# A nanobody against bacterial holo-[acyl-carrier-protein] synthase

The target, holo-[acyl-carrier-protein] synthase: MIKGIGIDIVRIARMEQAIARWGTPFLTRIFHPEEIAYSQRQARPGQHFSARFAAKEALLKSLQTGIGSGIAWREIVVRTAPNGAPRLDLQGKARCIAEARGVRQIYLSLSHDQDYAIAQVILEGENR

The starting nanobody (VHH): EVQLVESGGGLVQAGGSLRLSCVASGITVRSSMLAWYRQPPGNERDWVATIVGDYIKYADSVKGRFTVSRDNAKNTLYLQMNSLEPEDTATYYCWDFVRDIWGQGTLVTVSS

The two are predicted to dock like this:
Amino acid sequence: MIKGIGIDIVRIARMEQAIARWGTPFLTRIFHPEEIAYSQRQARPGQHFSARFAAKEALLKSLQTGIGSGIAWREIVVRTAPNGAPRLDLQGKARCIAEARGVRQIYLSLSHDQDYAIAQVILEGENR
Amino acid sequence: EVQLVESGGGLVQAGGSLRLSCVASGITVRSSMLAWYRQPPGNERDWVATIVGDYIKYADSVKGRFTVSRDNAKNTLYLQMNSLEPEDTATYYCWDFVRDIWGQGTLVTVSS
Repeated sequence: MIKGIGIDIVRIARMEQAIARWGTPFLTRIFHPEEIAYSQRQARPGQHFSARFAAKEALLKSLQTGIGSGIAWREIVVRTAPNGAPRLDLQGKARCIAEARGVRQIYLSLSHDQDYAIAQVILEGENR
Repeated sequence: EVQLVESGGGLVQAGGSLRLSCVASGITVRSSMLAWYRQPPGNERDWVATIVGDYIKYADSVKGRFTVSRDNAKNTLYLQMNSLEPEDTATYYCWDFVRDIWGQGTLVTVSS
């Protein structure tokens, strides 16, 4: 049973400008240390940060909630599987909310062009 | 829906003070990544200040004169502007990074 769906699009230039202007306090508020390390190793870090931010926003939309519910951005972690595929790992309050809604599986898809990053999240769970 | 509404602009003499307000709806100021920008007449928007959690950063041109604060109970972001100069004349906007949403702006005119 589909428990929720979310999509988000992020303009890469906006993310790059925010990182340049606001620096480490901005990065550490939004991103888990593993996400920062991964993204900074890439040829175009802003693209990877943008995709991860879009994934967090898409996840929150799929739960019909936001940061104001007590979820920290860092609790919604994009990890890379050994085969390179992205997936979401929920921690803390984000995990509790998803479990309370009966979410069993989280599907993540990322895409980008030169200007935008997009993420889609589908939540699947039991038929109750 | 997310909305940001600025107010508190007006005409003030050089050396004077004004406090601008940005009232938010659809988002929580406490947890938001917000900024103040200004657009002088005939010029591009310039960054003024940013607030992210407890972190606040100011543009060099306003350090020591402007102060950002918030009132979580009123869901409002403030910009206290002191020692105003004619160069501070601009339309002032608040901006939410997450939604890429701007307020309508409030005009500040500083006369010499």

The site is a mostly helical surface where the target's M15, W22, F26, I30, F53 and W73 form a hydrophobic patch, bordered by its charged R14, R21, R29 and E57. The starting binder covers it with all three CDRs and some framework. Numbering is sequential along each chain and follows no antibody scheme.

Nothing here has been tested at the bench: the structures and all effects on binding are computed predictions. Each variant is made from, and compared with, the best design so far, which I call the template.

## The loops over the hydrophobic patch

When R30G+F97Y is applied, contact with the target should weaken drastically. The variant has no reliable pose, so there are no new contacts to inspect. In the template, binder R30 in CDR1 only grazes target R29, while F97 in CDR3 sits among the target's R14, M15, A18, W22, F26 and F53. A tyrosine hydroxyl may be hard to bury there, or glycine may loosen CDR1, and this pair cannot separate the two. The starting design remains the template.

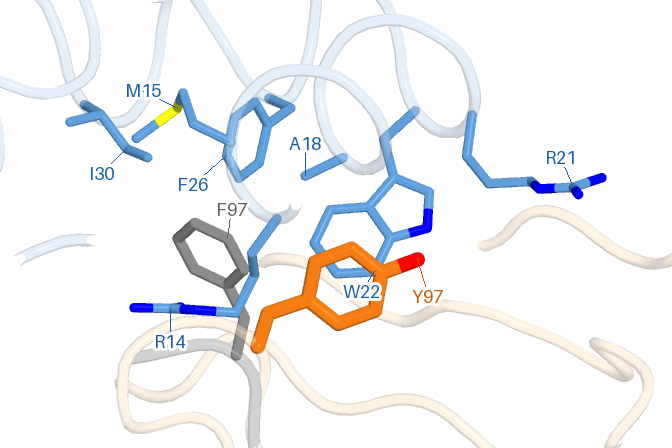
F97Y laid onto the earlier design's pose near target R14, M15, W22 and F26, with the old side chain gray, the new one orange and target residues blue. In every panel, a dashed line is a polar contact in that particular model; only those that persist from model to model count as bonds in the text.

Under V52M, the predicted affinity moves sharply upward. Binder V52 in CDR2 touches target W22 and R29, and methionine keeps both while also reaching P25 and F26. Its longer, flexible side chain plausibly fills nonpolar space that valine leaves empty. Elsewhere, binder D100 gains a salt bridge to target R11. V52M goes into the template.

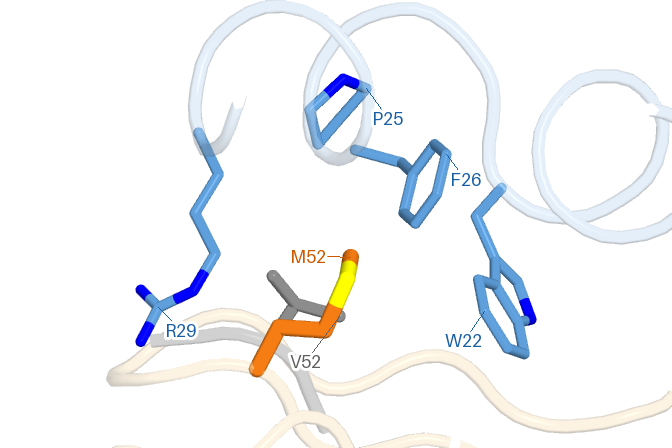
V52M with target W22, P25, F26 and R29.

Carrying M33I+F97W, the binder is expected to bind better than the template. In CDR1, isoleucine keeps methionine's contacts with target F26, R29, I30 and W73 and adds W22. In CDR3, tryptophan keeps everything phenylalanine touches, including a hydrogen bond from its backbone to target R14, and extends to target I30.

Binder V98 also gains a backbone hydrogen bond to target R14, while binder W95 loses contact with that arginine and D100 loses its salt bridges. Fuller hydrophobic packing seems to outweigh the losses, though neither swap can take the credit alone. Both are carried forward.

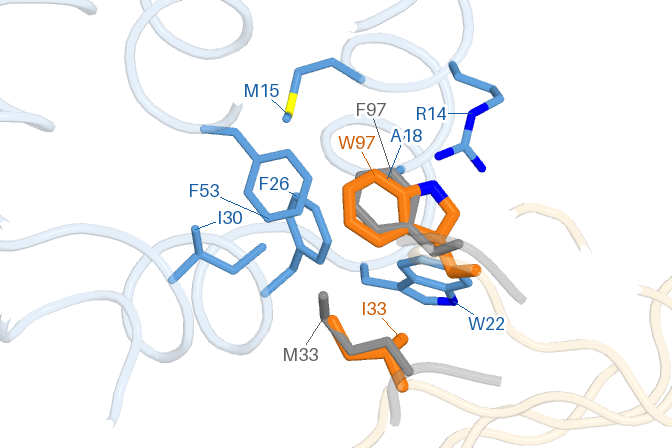
F97W and M33I with target R14, M15, A18, W22, F26, I30 and F53.

## CDR1 and CDR2 along target W22 to R29

Carrying R30K, the binder is probably no stronger or weaker than the template. Either side chain at this CDR1 position only skims target R29, and the charge is conserved, so little changes at the interface. The template keeps R30.

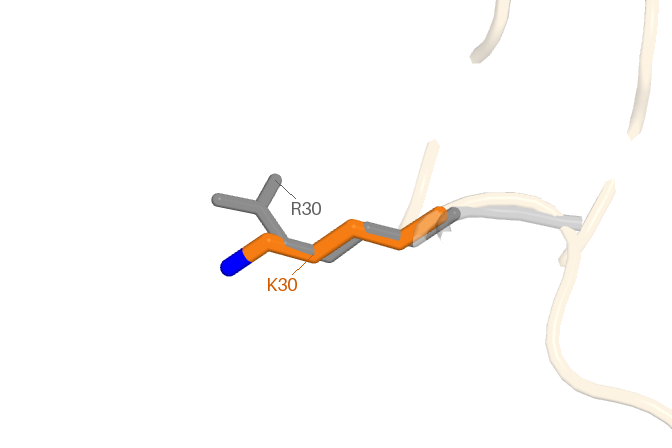
R30K, with no target residue close enough to be drawn.

When I33R+M52S is applied, binding should weaken severely. No trustworthy pose emerges for this variant. In the template, binder I33 and M52 both lie against target W22, F26 and R29. Arginine would bring a positive charge onto a greasy surface beside a target arginine, and serine would give up most of methionine's reach. Either could explain the result, and neither is kept.

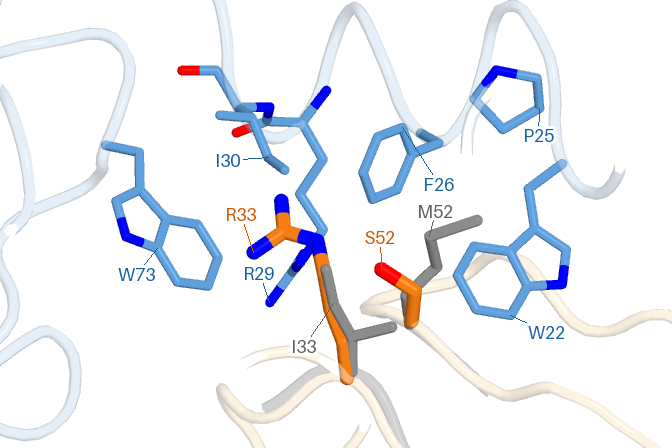
I33R and M52S laid onto the earlier design's pose, with target W22, P25, F26, R29, I30 and W73.

Under R30M+Y55R, the modelled affinity moves downward. Binder position 30 stays at the fringe. In CDR2, Y55 rests on target P25, and arginine touches both P25 and W22. Binder K57, W95 and W97 pick up contacts too, but I33 comes away from target W22, I30 and W73. The variant may be trading central packing for less useful contacts, although I can't say which swap causes that. The template stands.

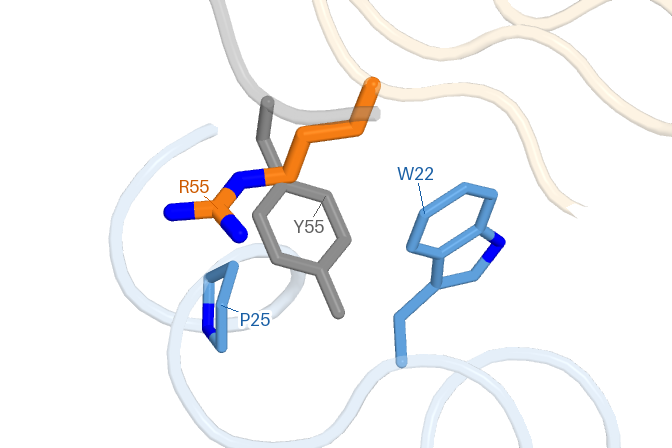
Y55R with target W22 and P25.

Carrying I33M+G53E, the binder is predicted to bind far worse than the template. Glutamate, replacing a CDR2 glycine that hardly meets the target, forms a salt bridge with target R29. However, methionine at binder position 33 lacks isoleucine's contacts with target W22 and W73, and binder V98 loses its hold on target R14 and F53. A salt bridge at the edge apparently does not make up for looser packing in the middle. Both swaps are dropped.

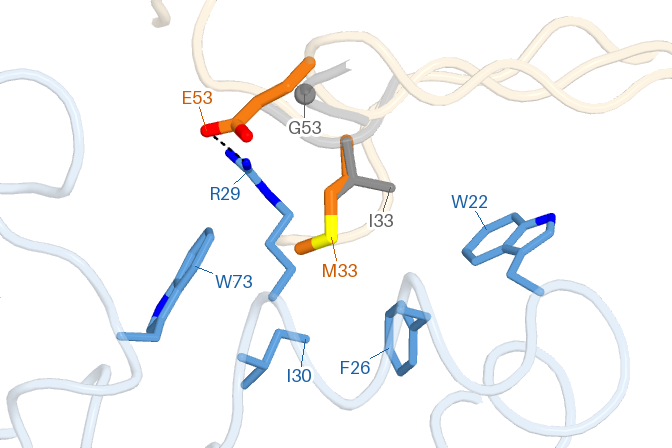
I33M and G53E with target W22, F26, R29, I30 and W73.

Carrying T50V, the binder is probably a stronger binder than the template. Binder T50 in CDR2 both touches and hydrogen-bonds to target W22. Valine has nearly the same shape, with a methyl in place of the hydroxyl, so it gives up that bond and keeps the packing.

Binder A35 and W47 now also meet target W22, and W95 returns to target R14, while V98 lets go of target R14 and F53. My reading is that a nonpolar enclosure suits this tryptophan better than the hydrogen bond does. T50V joins the template.

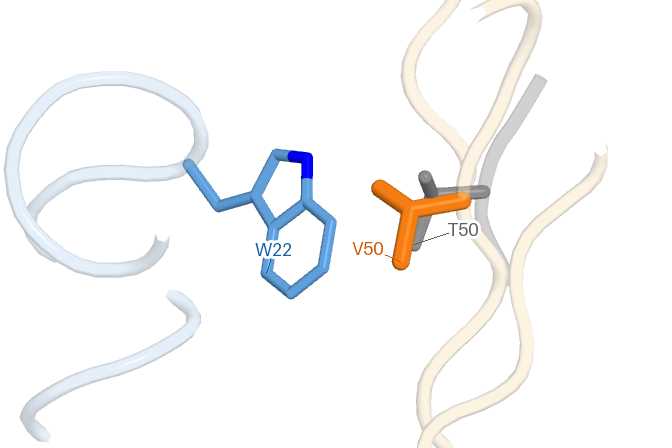
T50V with target W22.

## The rim and the adjoining packing

When S31N is applied, predicted binding should persist about unchanged. Binder S31 in CDR1 touches target I67 and hydrogen-bonds through its backbone to target R29. Asparagine keeps the I67 contact without that bond, which suggests the bond contributes little. The template keeps serine.

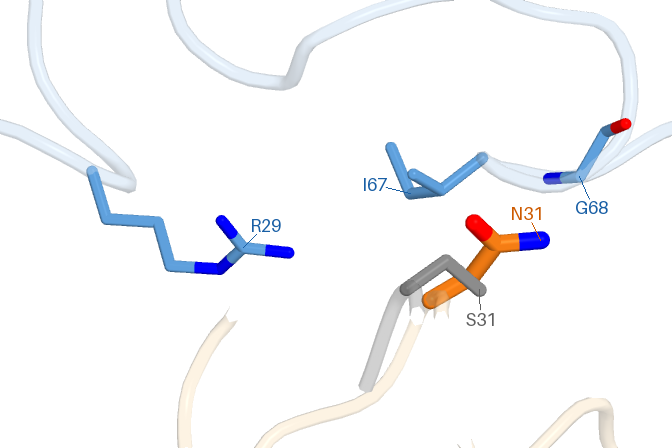
S31N with target R29, I67 and G68.

Under I33V+V98R, the computed affinity falls. In CDR3, arginine retains valine's contact with target W73 and adds a salt bridge to target E57. At binder position 33, though, the shorter valine holds only target W22, losing F26, R29, I30 and W73. Binder W97 also loses target I30 and a hydrogen bond to the backbone of R14, and binder S31 leaves target I67. Thinner packing is a likely cause, but the swaps are not tested separately. Neither is adopted.

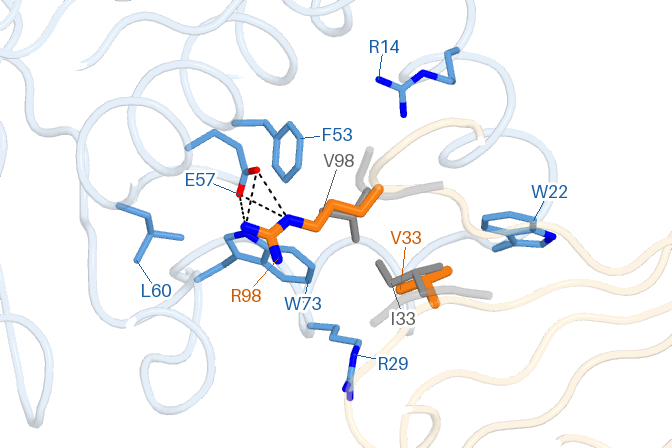
I33V and V98R with target W22, R29, F53, E57 and W73.

Carrying G53D, the binder is expected to bind like the template. Aspartate lies against target R29 without forming a salt bridge, while binder I33 and M52 lose touch with that arginine. One contact seems simply to replace others, and glycine stays.

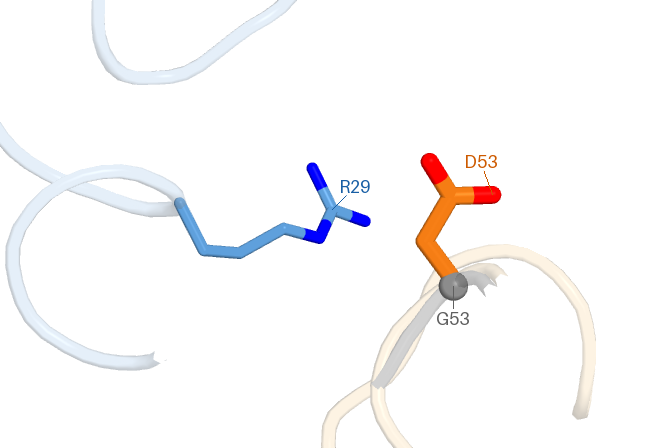
G53D with target R29.

Carrying S32D+D100P, the binder is probably about as strong as the template. Position 32 in CDR1 only brushes target R29, as serine or as aspartate. In the current template, binder D100 in CDR3 again has a salt bridge to target R14, and proline removes it while staying in contact. Binder I33 also loses target R29, and A35 loses target W22. The salt bridge looks dispensable, perhaps because water competes for it, unless the two swaps offset each other. The template is unchanged.

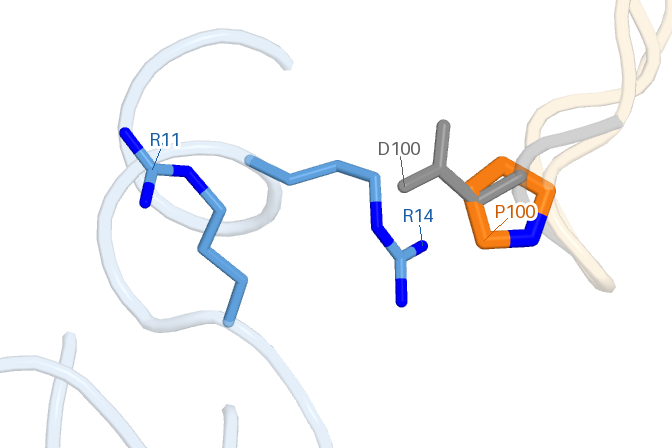
D100P with target R11 and R14.

When G53N is applied, modelled binding should stay much the same. Like aspartate, asparagine leans on target R29 while binder I33 loses it. Since the charged and neutral versions fare alike, charge seems to matter little for a side chain of this size here. G53 is retained.

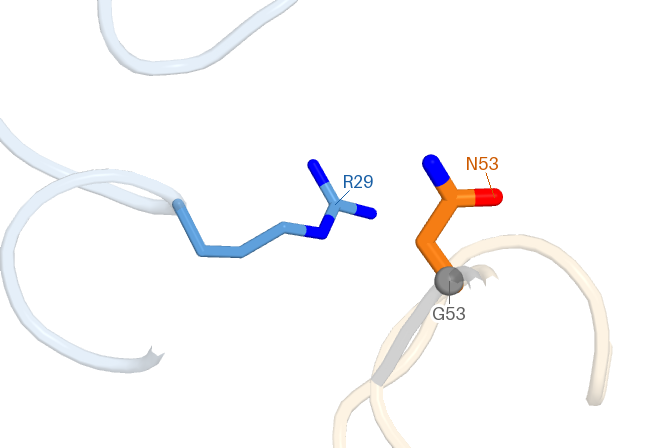
G53N with target R29.

Under S31G, the predicted affinity does not move appreciably. Glycine lacks the backbone hydrogen bond to target R29 and comes only faintly into contact with target I67 and W73. Together with S31N, this suggests that binder position 31 bears little of the load. The template stays as it is.

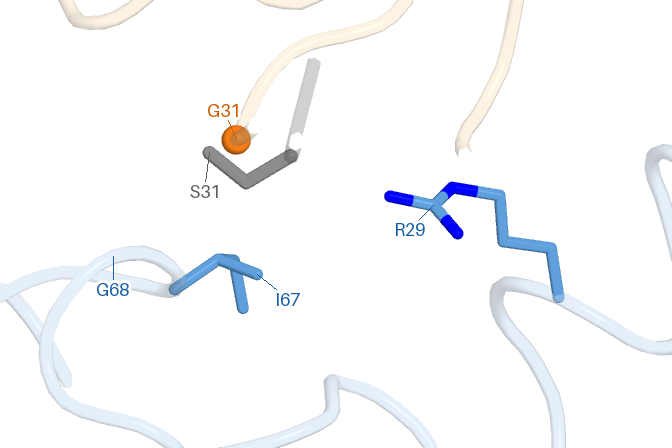
S31G with target R29, I67 and G68.

## CDR3 and the flanking loops

Carrying W97L, the binder is predicted to bind far worse than the template. Tryptophan spans the target's R14, M15, A18, W22, F26, I30 and F53, and its side chain hydrogen-bonds to the backbone of R14. Leucine packs only against W22 and F26, and keeps just the bond made by its own backbone.

The pose shifts as well. Binder V98 moves onto target F26 and I30, and T28 bonds to the backbone of target G68, while binder S31, A35 and Y37 lose contacts. Because this is a single swap, it is good evidence that hydrophobicity alone is not enough and that the pocket favors a large, flat ring. W97 stays.

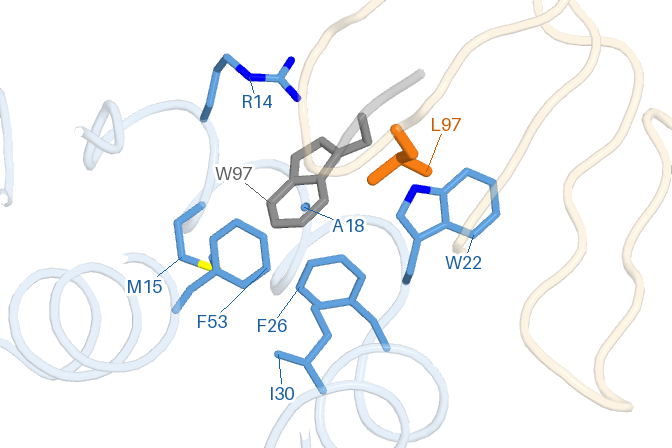
W97L with target R14, M15, A18, W22, F26, I30 and F53.

Carrying S32K+V98Y, the binder is probably much weaker than the template. Lysine at binder position 32 only grazes target R29 and I67. Tyrosine at 98 gives up valine's contact with target W73, packs against F53 and E57, and hydrogen-bonds to target D8 and E57. Meanwhile, binder A35 loses target W22 and W95 loses target R14. The bulky ring may disturb how CDR3 sits, or lysine may be repelled by target R29, but the contacts do not clearly explain so large a drop. Neither swap is kept.

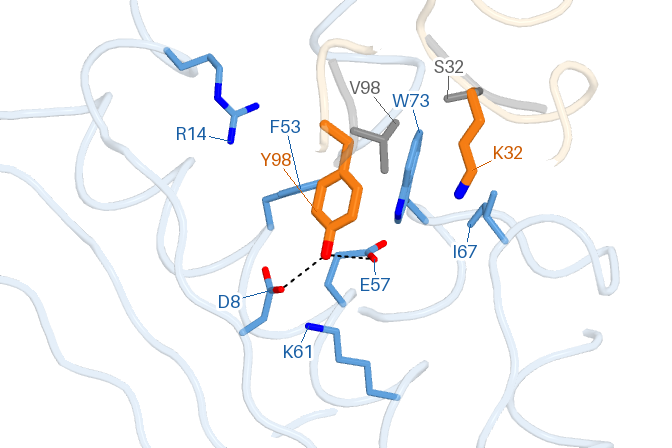
V98Y and S32K with target D8, F53, E57, I67 and W73.

When S32L+Y55Q is applied, contact with the target should weaken. Leucine at binder position 32 remains marginal, and glutamine at 55 still touches target P25. Binder M52 loses target R29, while K57 gains target W22. Aromatic rings stack well on proline, and both variants that replace Y55 are predicted to be worse, so the tyrosine may matter. Each includes another swap, however, which leaves this unproven. The template is kept.

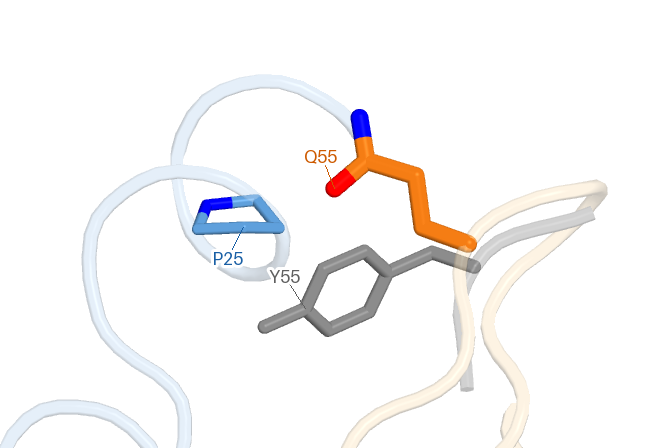
Y55Q with target P25.

## What this target wants from a binder

The best design carries M33I+T50V+V52M+F97W. It has a confidently modelled interface and is predicted to bind far better than the starting nanobody.

Its sequence: EVQLVESGGGLVQAGGSLRLSCVASGITVRSSILAWYRQPPGNERDWVAVIMGDYIKYADSVKGRFTVSRDNAKNTLYLQMNSLEPEDTATYYCWDWVRDIWGQGTLVTVSS

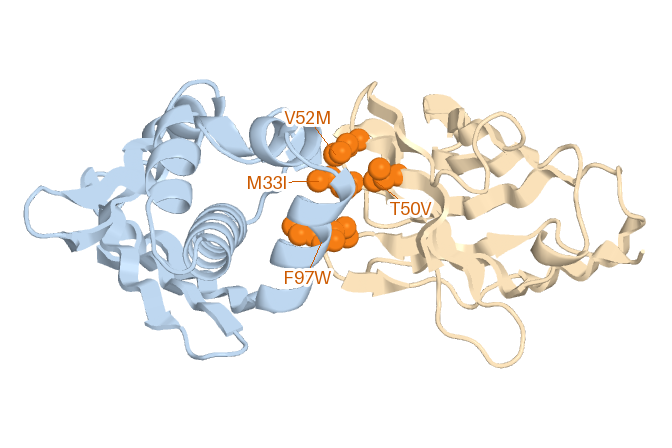
The whole final complex, with the target pale blue, the binder pale orange and the side chains that differ from the start as orange spheres.

The predictions favor close nonpolar packing around target W22 and F26. On the binder, that means a large aromatic at 97, with tryptophan reaching from target R14 to I30 and F53. It also means a long, flexible methionine at 52 and a small, nonpolar valine at 50. Isoleucine looks best at 33, though that position only ever changes alongside another. On similarly paired evidence, the predictions favor keeping Y55 against target P25 and a compact V98 against target W73.

The rim is more tolerant. Binder position 30 accepts lysine, 31 accepts asparagine or glycine, and 53 accepts aspartate or asparagine, all without predicted gain.

What the predictions disfavor is shrinking W97 to leucine, as well as combinations that put charged or small side chains into the packing at binder positions 33 and 52. They also argue against giving up packing for polar contacts, since the variants that add bonds to target R29 or E57 from binder positions 53 and 98 lose contacts elsewhere and are expected to bind more weakly.